Substitutions in a nanobody directed at a DUF1993 domain-containing protein

The target, a DUF1993 domain-containing protein from an Acetobacteraceae bacterium: MSMSMYQASVPLFTQLLGGMKGTLAKAKAHAEAKNIEASALLEDRLFPDMFKLSRQVQQATDMACGVARLAGVDVPSLPTAAASFDDMIVRVDAALAFLGGLKAGQIDGSEAKDVTITLRAGPRSFTGQNYLMTWLIPHTTFHITTAYNTLRHRGVEIGKRDFLG

The starting nanobody (VHH): QVQLVESGGGLVQPGRSLRLSCAASGYPLSYFDMAWYRQAPGKQRELVASITYDGDTYYADSVKGRFTISRDNGKNTVYLQMNSLKPEDTAVYYCNVIQDEYWGQGTQVTVSS

The site lay mainly on two target loops, one running from Arg45 to Lys52 and the other around Arg120 and Ala121, with Gln56, Phe142 and His143 on nearby helices. Residues are numbered sequentially along each chain, without an antibody numbering scheme. All structures and binding outcomes described here were computed, not measured.

At the first loop, the nanobody's Asp33 formed a salt bridge with Arg45, its Tyr37 hydrogen-bonded to Asp49, its Leu47 lay against Phe47 and Asp49, and its Tyr58 covered Phe47 and Pro48. CDR3 reached both loops, with Ile98 and Gln99 at the first and Asp100 and Tyr102 at the second, where framework Val2 also met the target's Arg120. Each trial was compared with the working design, the best sequence up to that point.

Trial 1 made the CDR3 substitution Q99M, and the complex was predicted to form far less readily. Gln99 had rested against the target's Met50 and Phe51 while hydrogen-bonding to the Phe51 backbone and to Gln56. The variant could not be placed reliably on the target. Methionine is similar in length but lacks the polar amide, which suggests that nonpolar contact alone was insufficient here.

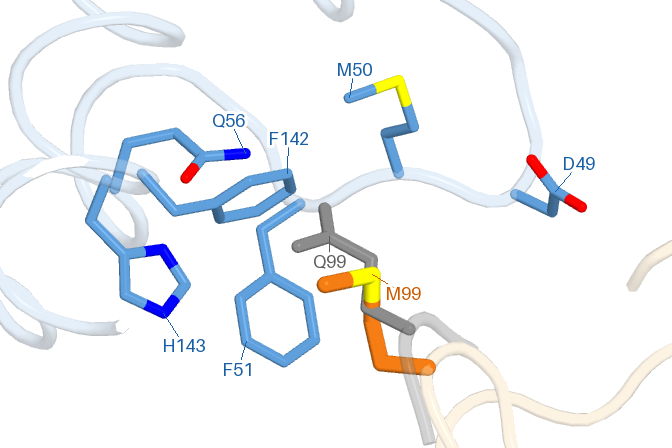
Q99M near the target's Met50, Phe51 and Gln56, with the old side chain in gray, the new one in orange and target residues in blue. The close-ups each come from a single predicted structure, whose polar contacts are dashed; the discussion ignores those that don't recur across predictions.

Trial 2 combined F32W/V97D, and the modelled association was strongly disfavored relative to the working design. Phe32 in CDR1 had made no consistent target contact, and Val97 in CDR3 had only grazed the target's Arg120. No dependable binding arrangement emerged. The old contacts do not explain this, although added bulk or charge may have disturbed the nanobody's own loops.

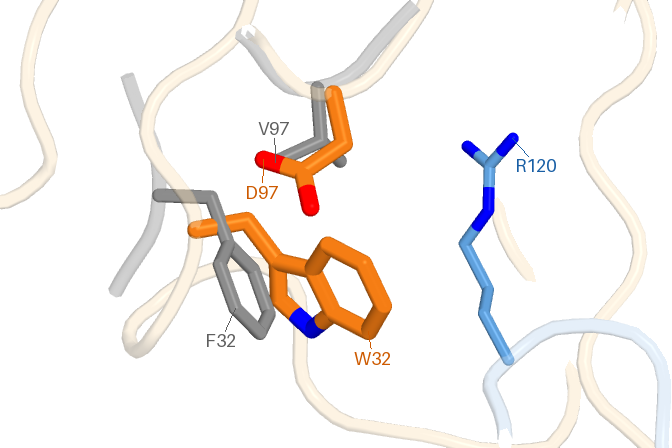
F32W/V97D shown with the target's Arg120.

In trial 3, predicted affinity following Q99K was much lower, and the nanobody's position became uncertain. Lysine can donate hydrogen bonds, but its positively charged tip cannot accept them. Together with the methionine result, this suggested that the pairing with the target's Phe51 backbone and Gln56 depended on glutamine's side-chain oxygen.

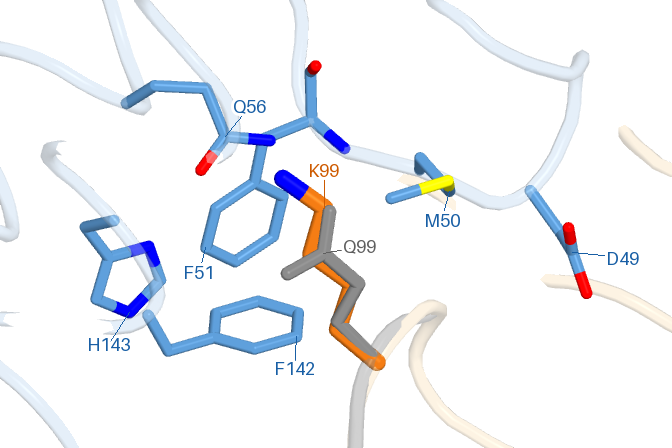
Q99K laid onto the earlier design's pose, near the target's Asp49, Met50, Phe51 and Gln56.

Upon D100Y in trial 4, the complex was expected to form far less readily. The nanobody's Asp100 had lain against the target's Arg120 and formed a salt bridge with it, whereas the variant had no well-defined placement. An aromatic ring can stack on arginine, but here it apparently could not replace a compact, negatively charged partner.

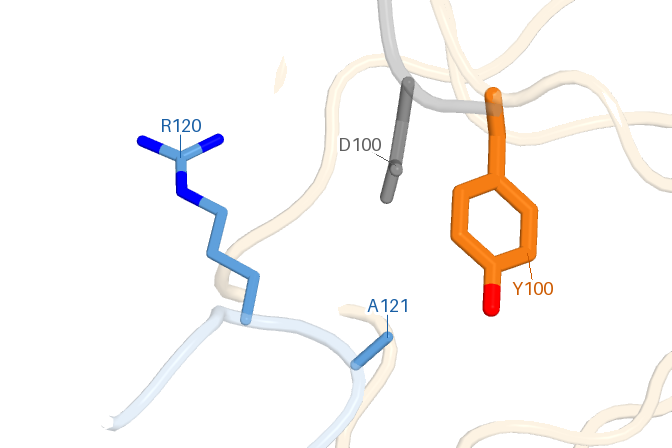
D100Y beside the target's Arg120 and Ala121.

For the nanobody carrying F32Y/D100Y in trial 5, predicted association was strongly disfavored, with no trustworthy model of the complex. The carboxylate facing the target's Arg120 was again gone, and adding a hydroxyl at position 32, which had no regular contact, did not compensate. Since D100Y alone had a similar effect, this said little about Tyr32.

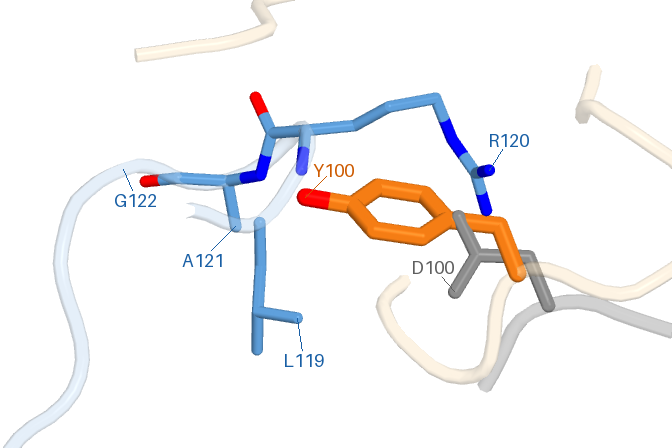
D100Y laid onto the earlier design's pose, beside target residues Leu119 to Gly122.

Trial 6 paired I98G/E101R in CDR3, and computed affinity turned out much lower. Ile98 had fitted against the target's Asp49, Met50 and Phe51, while Glu101 had only brushed its Trp135. The variant's binding geometry was unresolved. Glycine removes the packing side chain and loosens the backbone, making it the likelier cause, but the charge reversal at 101 may have contributed.

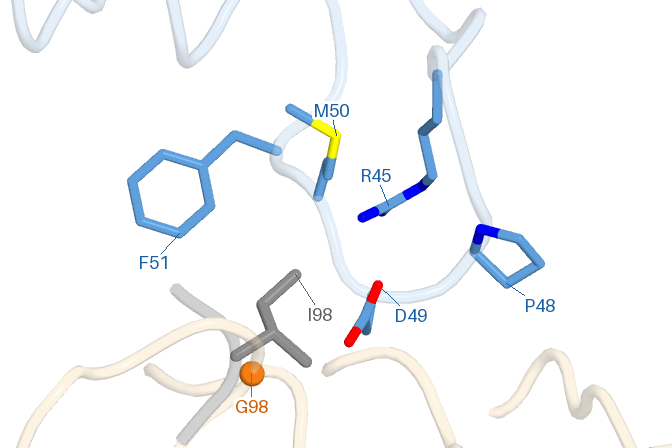
I98G laid onto the earlier design's pose, near the target's Asp49, Met50 and Phe51.

Upon Y58W/Y102F in trial 7, the complex was predicted to form more readily. In CDR2, Trp58 covered the target's Phe47 and Pro48 as tyrosine had, offering a broader ring to that nonpolar patch. In CDR3, Phe102 kept tyrosine's contact with the target's Ala121, and added contact with Leu119 and a backbone hydrogen bond to Arg120. Losing the hydroxyl may have let the ring settle more comfortably, though this trial could not divide the credit. Both substitutions entered the working design.

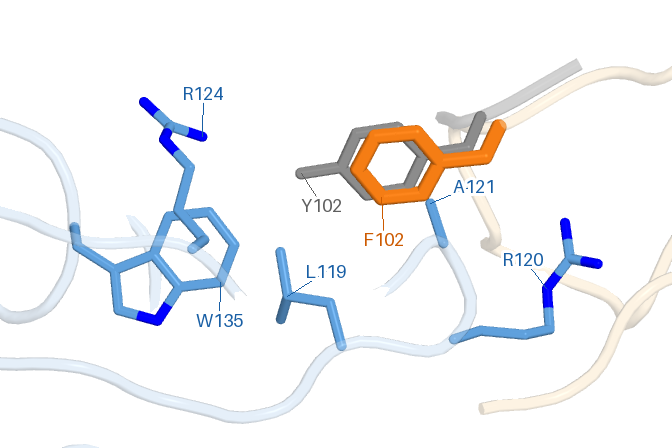
Y102F near the target's Leu119, Arg120 and Ala121.

With I98A in trial 8, association was strongly disfavored in the prediction, and no convincing placement remained. Alanine's methyl group presumably could not fill the space that isoleucine occupied against the target's Asp49, Met50 and Phe51. This single substitution showed that shortening residue 98 was damaging even without a change at 101 or the flexibility of glycine.

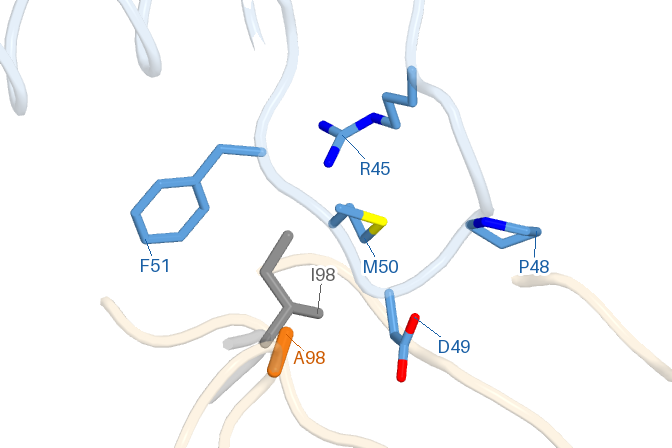
I98A near the target's Pro48, Asp49, Met50 and Phe51.

In trial 9, predicted affinity following V97Q/Q99E was higher. Val97 had no persistent contact in the working design, and Gln97 just reached the target's Arg120. Glu99 preserved glutamine's packing against the target's Met50 and Phe51 and its hydrogen bonds to the Phe51 backbone and Gln56. Glutamate has nearly the same shape and accepts hydrogen bonds well, consistent with a need for oxygen at this position. The contacts changed too little to show which substitution helped, and both were carried forward.

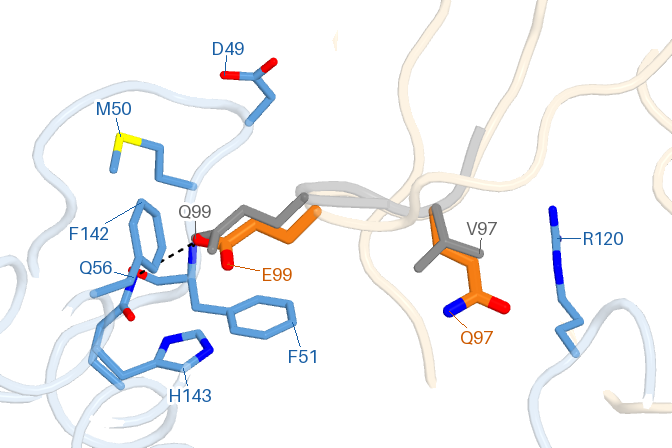
V97Q/Q99E with the target's Met50, Phe51, Gln56 and Arg120.

Upon W58Y/E99G in trial 10, the modelled complex formed far less readily, and its geometry was no longer clear. Position 58 returned to tyrosine, which had already been compatible with the target's Phe47 and Pro48. Glycine at 99 removed the whole side chain that had reached Met50, Phe51 and Gln56. That loss was the more probable cause, although it was not tested separately.

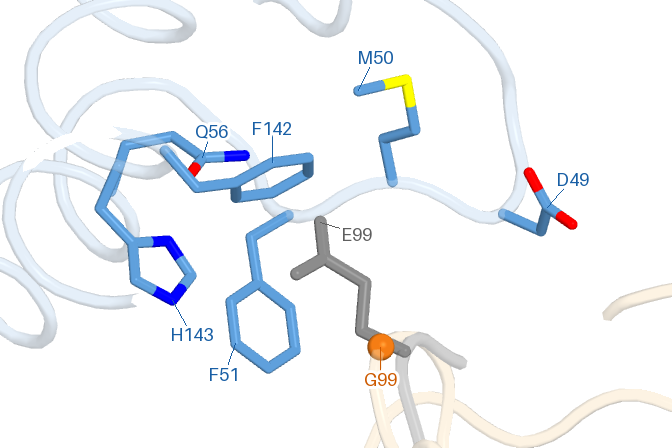
E99G near the target's Met50, Phe51 and Gln56.

For the nanobody carrying D100N in trial 11, computed association was strongly disfavored relative to the working design. Asparagine is almost the same size as aspartate and can still hydrogen-bond, but it cannot form the salt bridge with the target's Arg120. The variant found no reliable position, which pointed to the negative charge itself as the requirement.

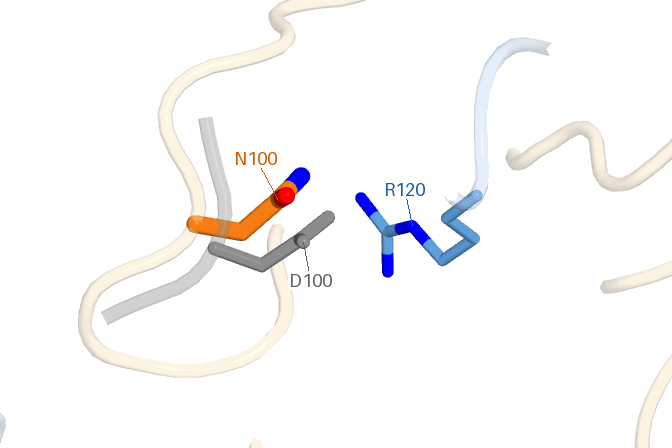
D100N beside the target's Arg120.

Trial 12 introduced D33E in CDR1, and predicted affinity turned out higher. Glu33 kept the salt bridge that aspartate had made with the target's Arg45. Elsewhere, the nanobody's Glu99 gained a backbone-to-backbone hydrogen bond with the target's Asp49. The extra methylene may have let the charges pair while CDR3 seated more favorably. D33E became part of the working design.

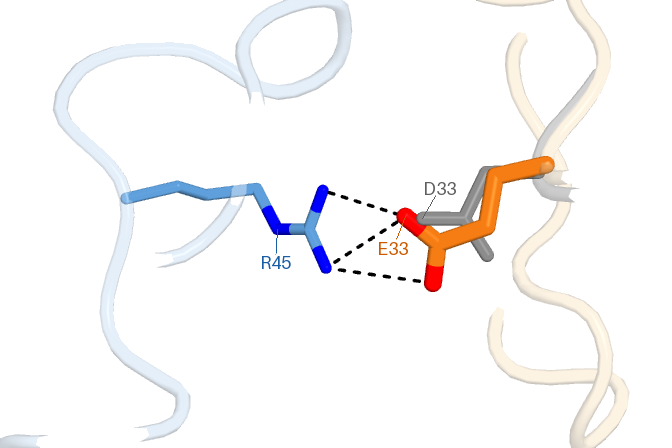
D33E beside the target's Arg45.

Upon Y53F/D100R in trial 13, the complex was expected to form far less readily. Tyr53 in CDR2 had made only marginal contact with the target's Lys52, whereas Asp100 had supplied the salt bridge to Arg120. The variant could not be positioned with any certainty. Setting one arginine opposite another probably added repulsion to the loss of that bridge, though the effect of Y53F remained unknown.

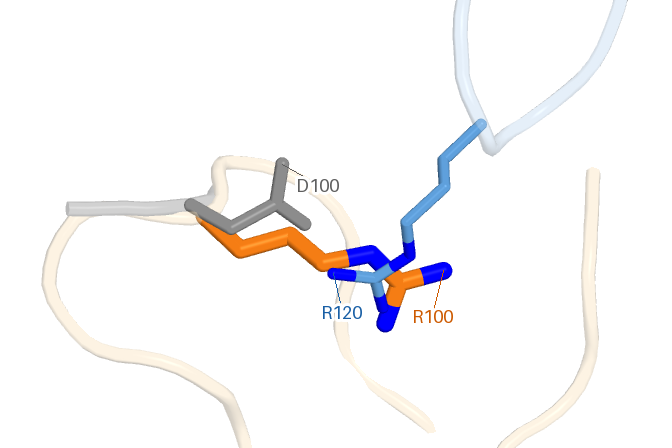
D100R laid onto the earlier design's pose, beside the target's Arg120.

With I98R in trial 14, modelled association was strongly disfavored. Ile98 had been nestled against the target's Asp49 and Phe51, and although arginine might in principle pair with that aspartate, no credible complex resulted. Taken with alanine and glycine, this suggested that the position needed compact hydrophobic bulk, which a long, charged side chain could not provide.

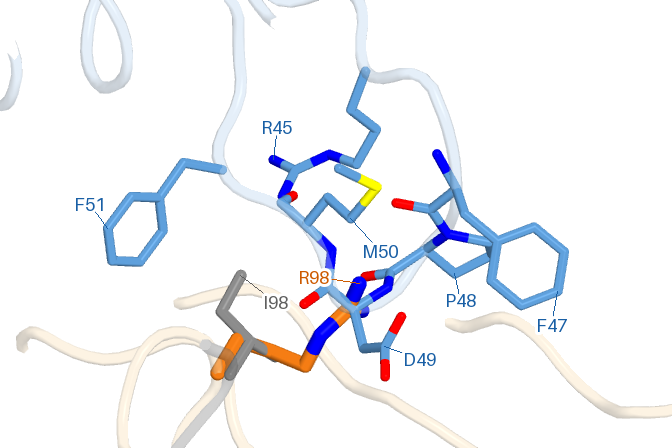
I98R laid onto the earlier design's pose, near the target's Phe47, Asp49 and Phe51.

In trial 15, predicted affinity following Y27Q/Q97W was lower. Tyr27 in CDR1 had lain against the target's Arg120, and Gln27 lost that contact. Trp97 leaned on Arg120 more fully than glutamine had, and the nanobody's Gln1 gained a hydrogen bond to the backbone of the target's Ala121. The new contacts may not have repaid the loss of the tyrosine ring, or tryptophan may have carried its own cost. Neither substitution was kept.

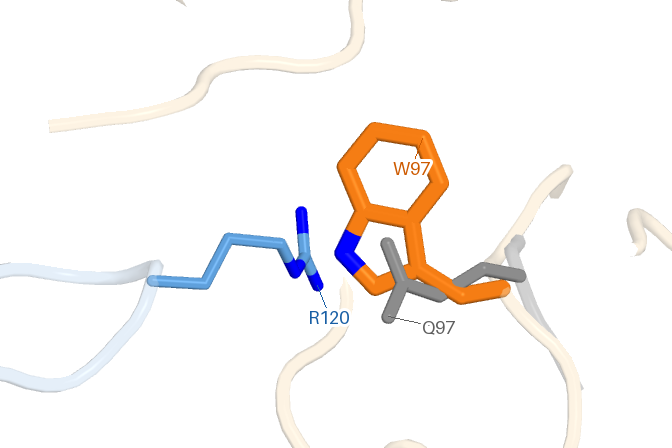
Q97W beside the target's Arg120.

Upon F102Y in trial 16, the complex was predicted to form far less readily. Both rings rested on the target's Ala121, so the contacts do not explain the size of the drop. One possibility is that the hydroxyl was poorly accommodated in nonpolar surroundings. This reversion isolated position 102 and supported a contribution from phenylalanine in trial 7. The working design kept Phe102.

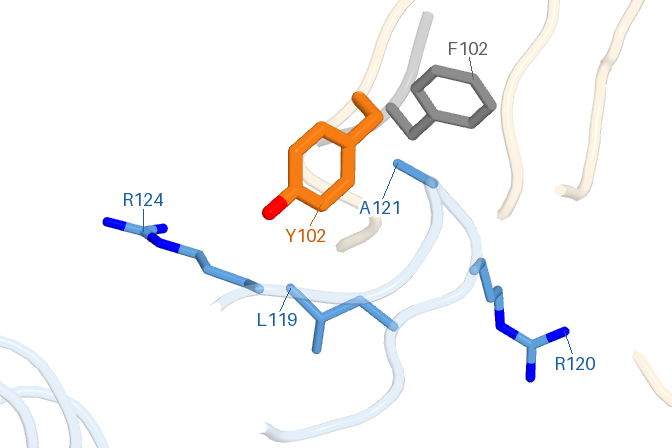
F102Y near the target's Leu119, Arg120, Ala121 and Arg124.

The best design overall was the one reached in trial 12, carrying D33E/Y58W/V97Q/Q99E/Y102F. Its predicted binding was far better than that of the starting nanobody, and its interface was modelled with confidence.

Its sequence: QVQLVESGGGLVQPGRSLRLSCAASGYPLSYFEMAWYRQAPGKQRELVASITYDGDTWYADSVKGRFTISRDNGKNTVYLQMNSLKPEDTAVYYCNQIEDEFWGQGTQVTVSS

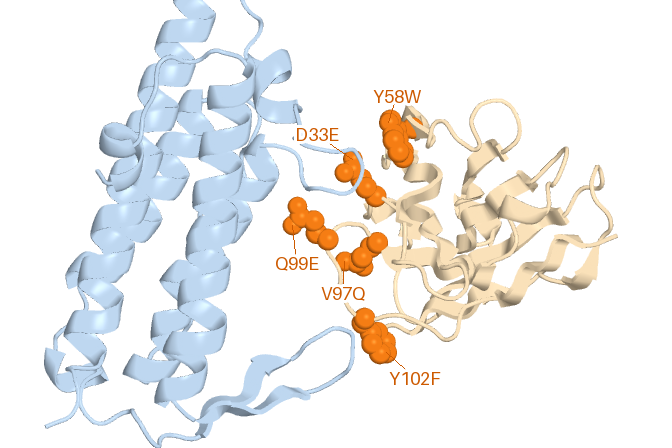
The whole final complex, with the target in pale blue, the nanobody in pale orange and side chains that differ from the start as orange spheres.

Against this target, the predictions favored a binder with an acidic partner for each of two arginines: Glu33 for the target's Arg45, where it outperformed aspartate, and Asp100 for Arg120. They also favored compact hydrophobic Ile98 against the target's Asp49 and Phe51, and a hydrogen-bond acceptor at 99, glutamate or glutamine, reaching the Phe51 backbone and Gln56. Aromatic rings suited the flanks, with phenylalanine preferred at 102 against the target's Ala121 and Trp58 covering its Phe47 and Pro48, although the benefits of Trp58, Gln97 and Glu99 were never isolated. The nanobody's Tyr37 and Leu47 supported the first loop, while its Val2, Leu4, Tyr27 and Asn96 surrounded the target's Arg120; of these only Tyr27 was varied, and never alone. The predictions argued against neutralizing or reversing the charge at 100, shrinking or charging residue 98, placing methionine, lysine or probably glycine at 99, and restoring the hydroxyl at 102.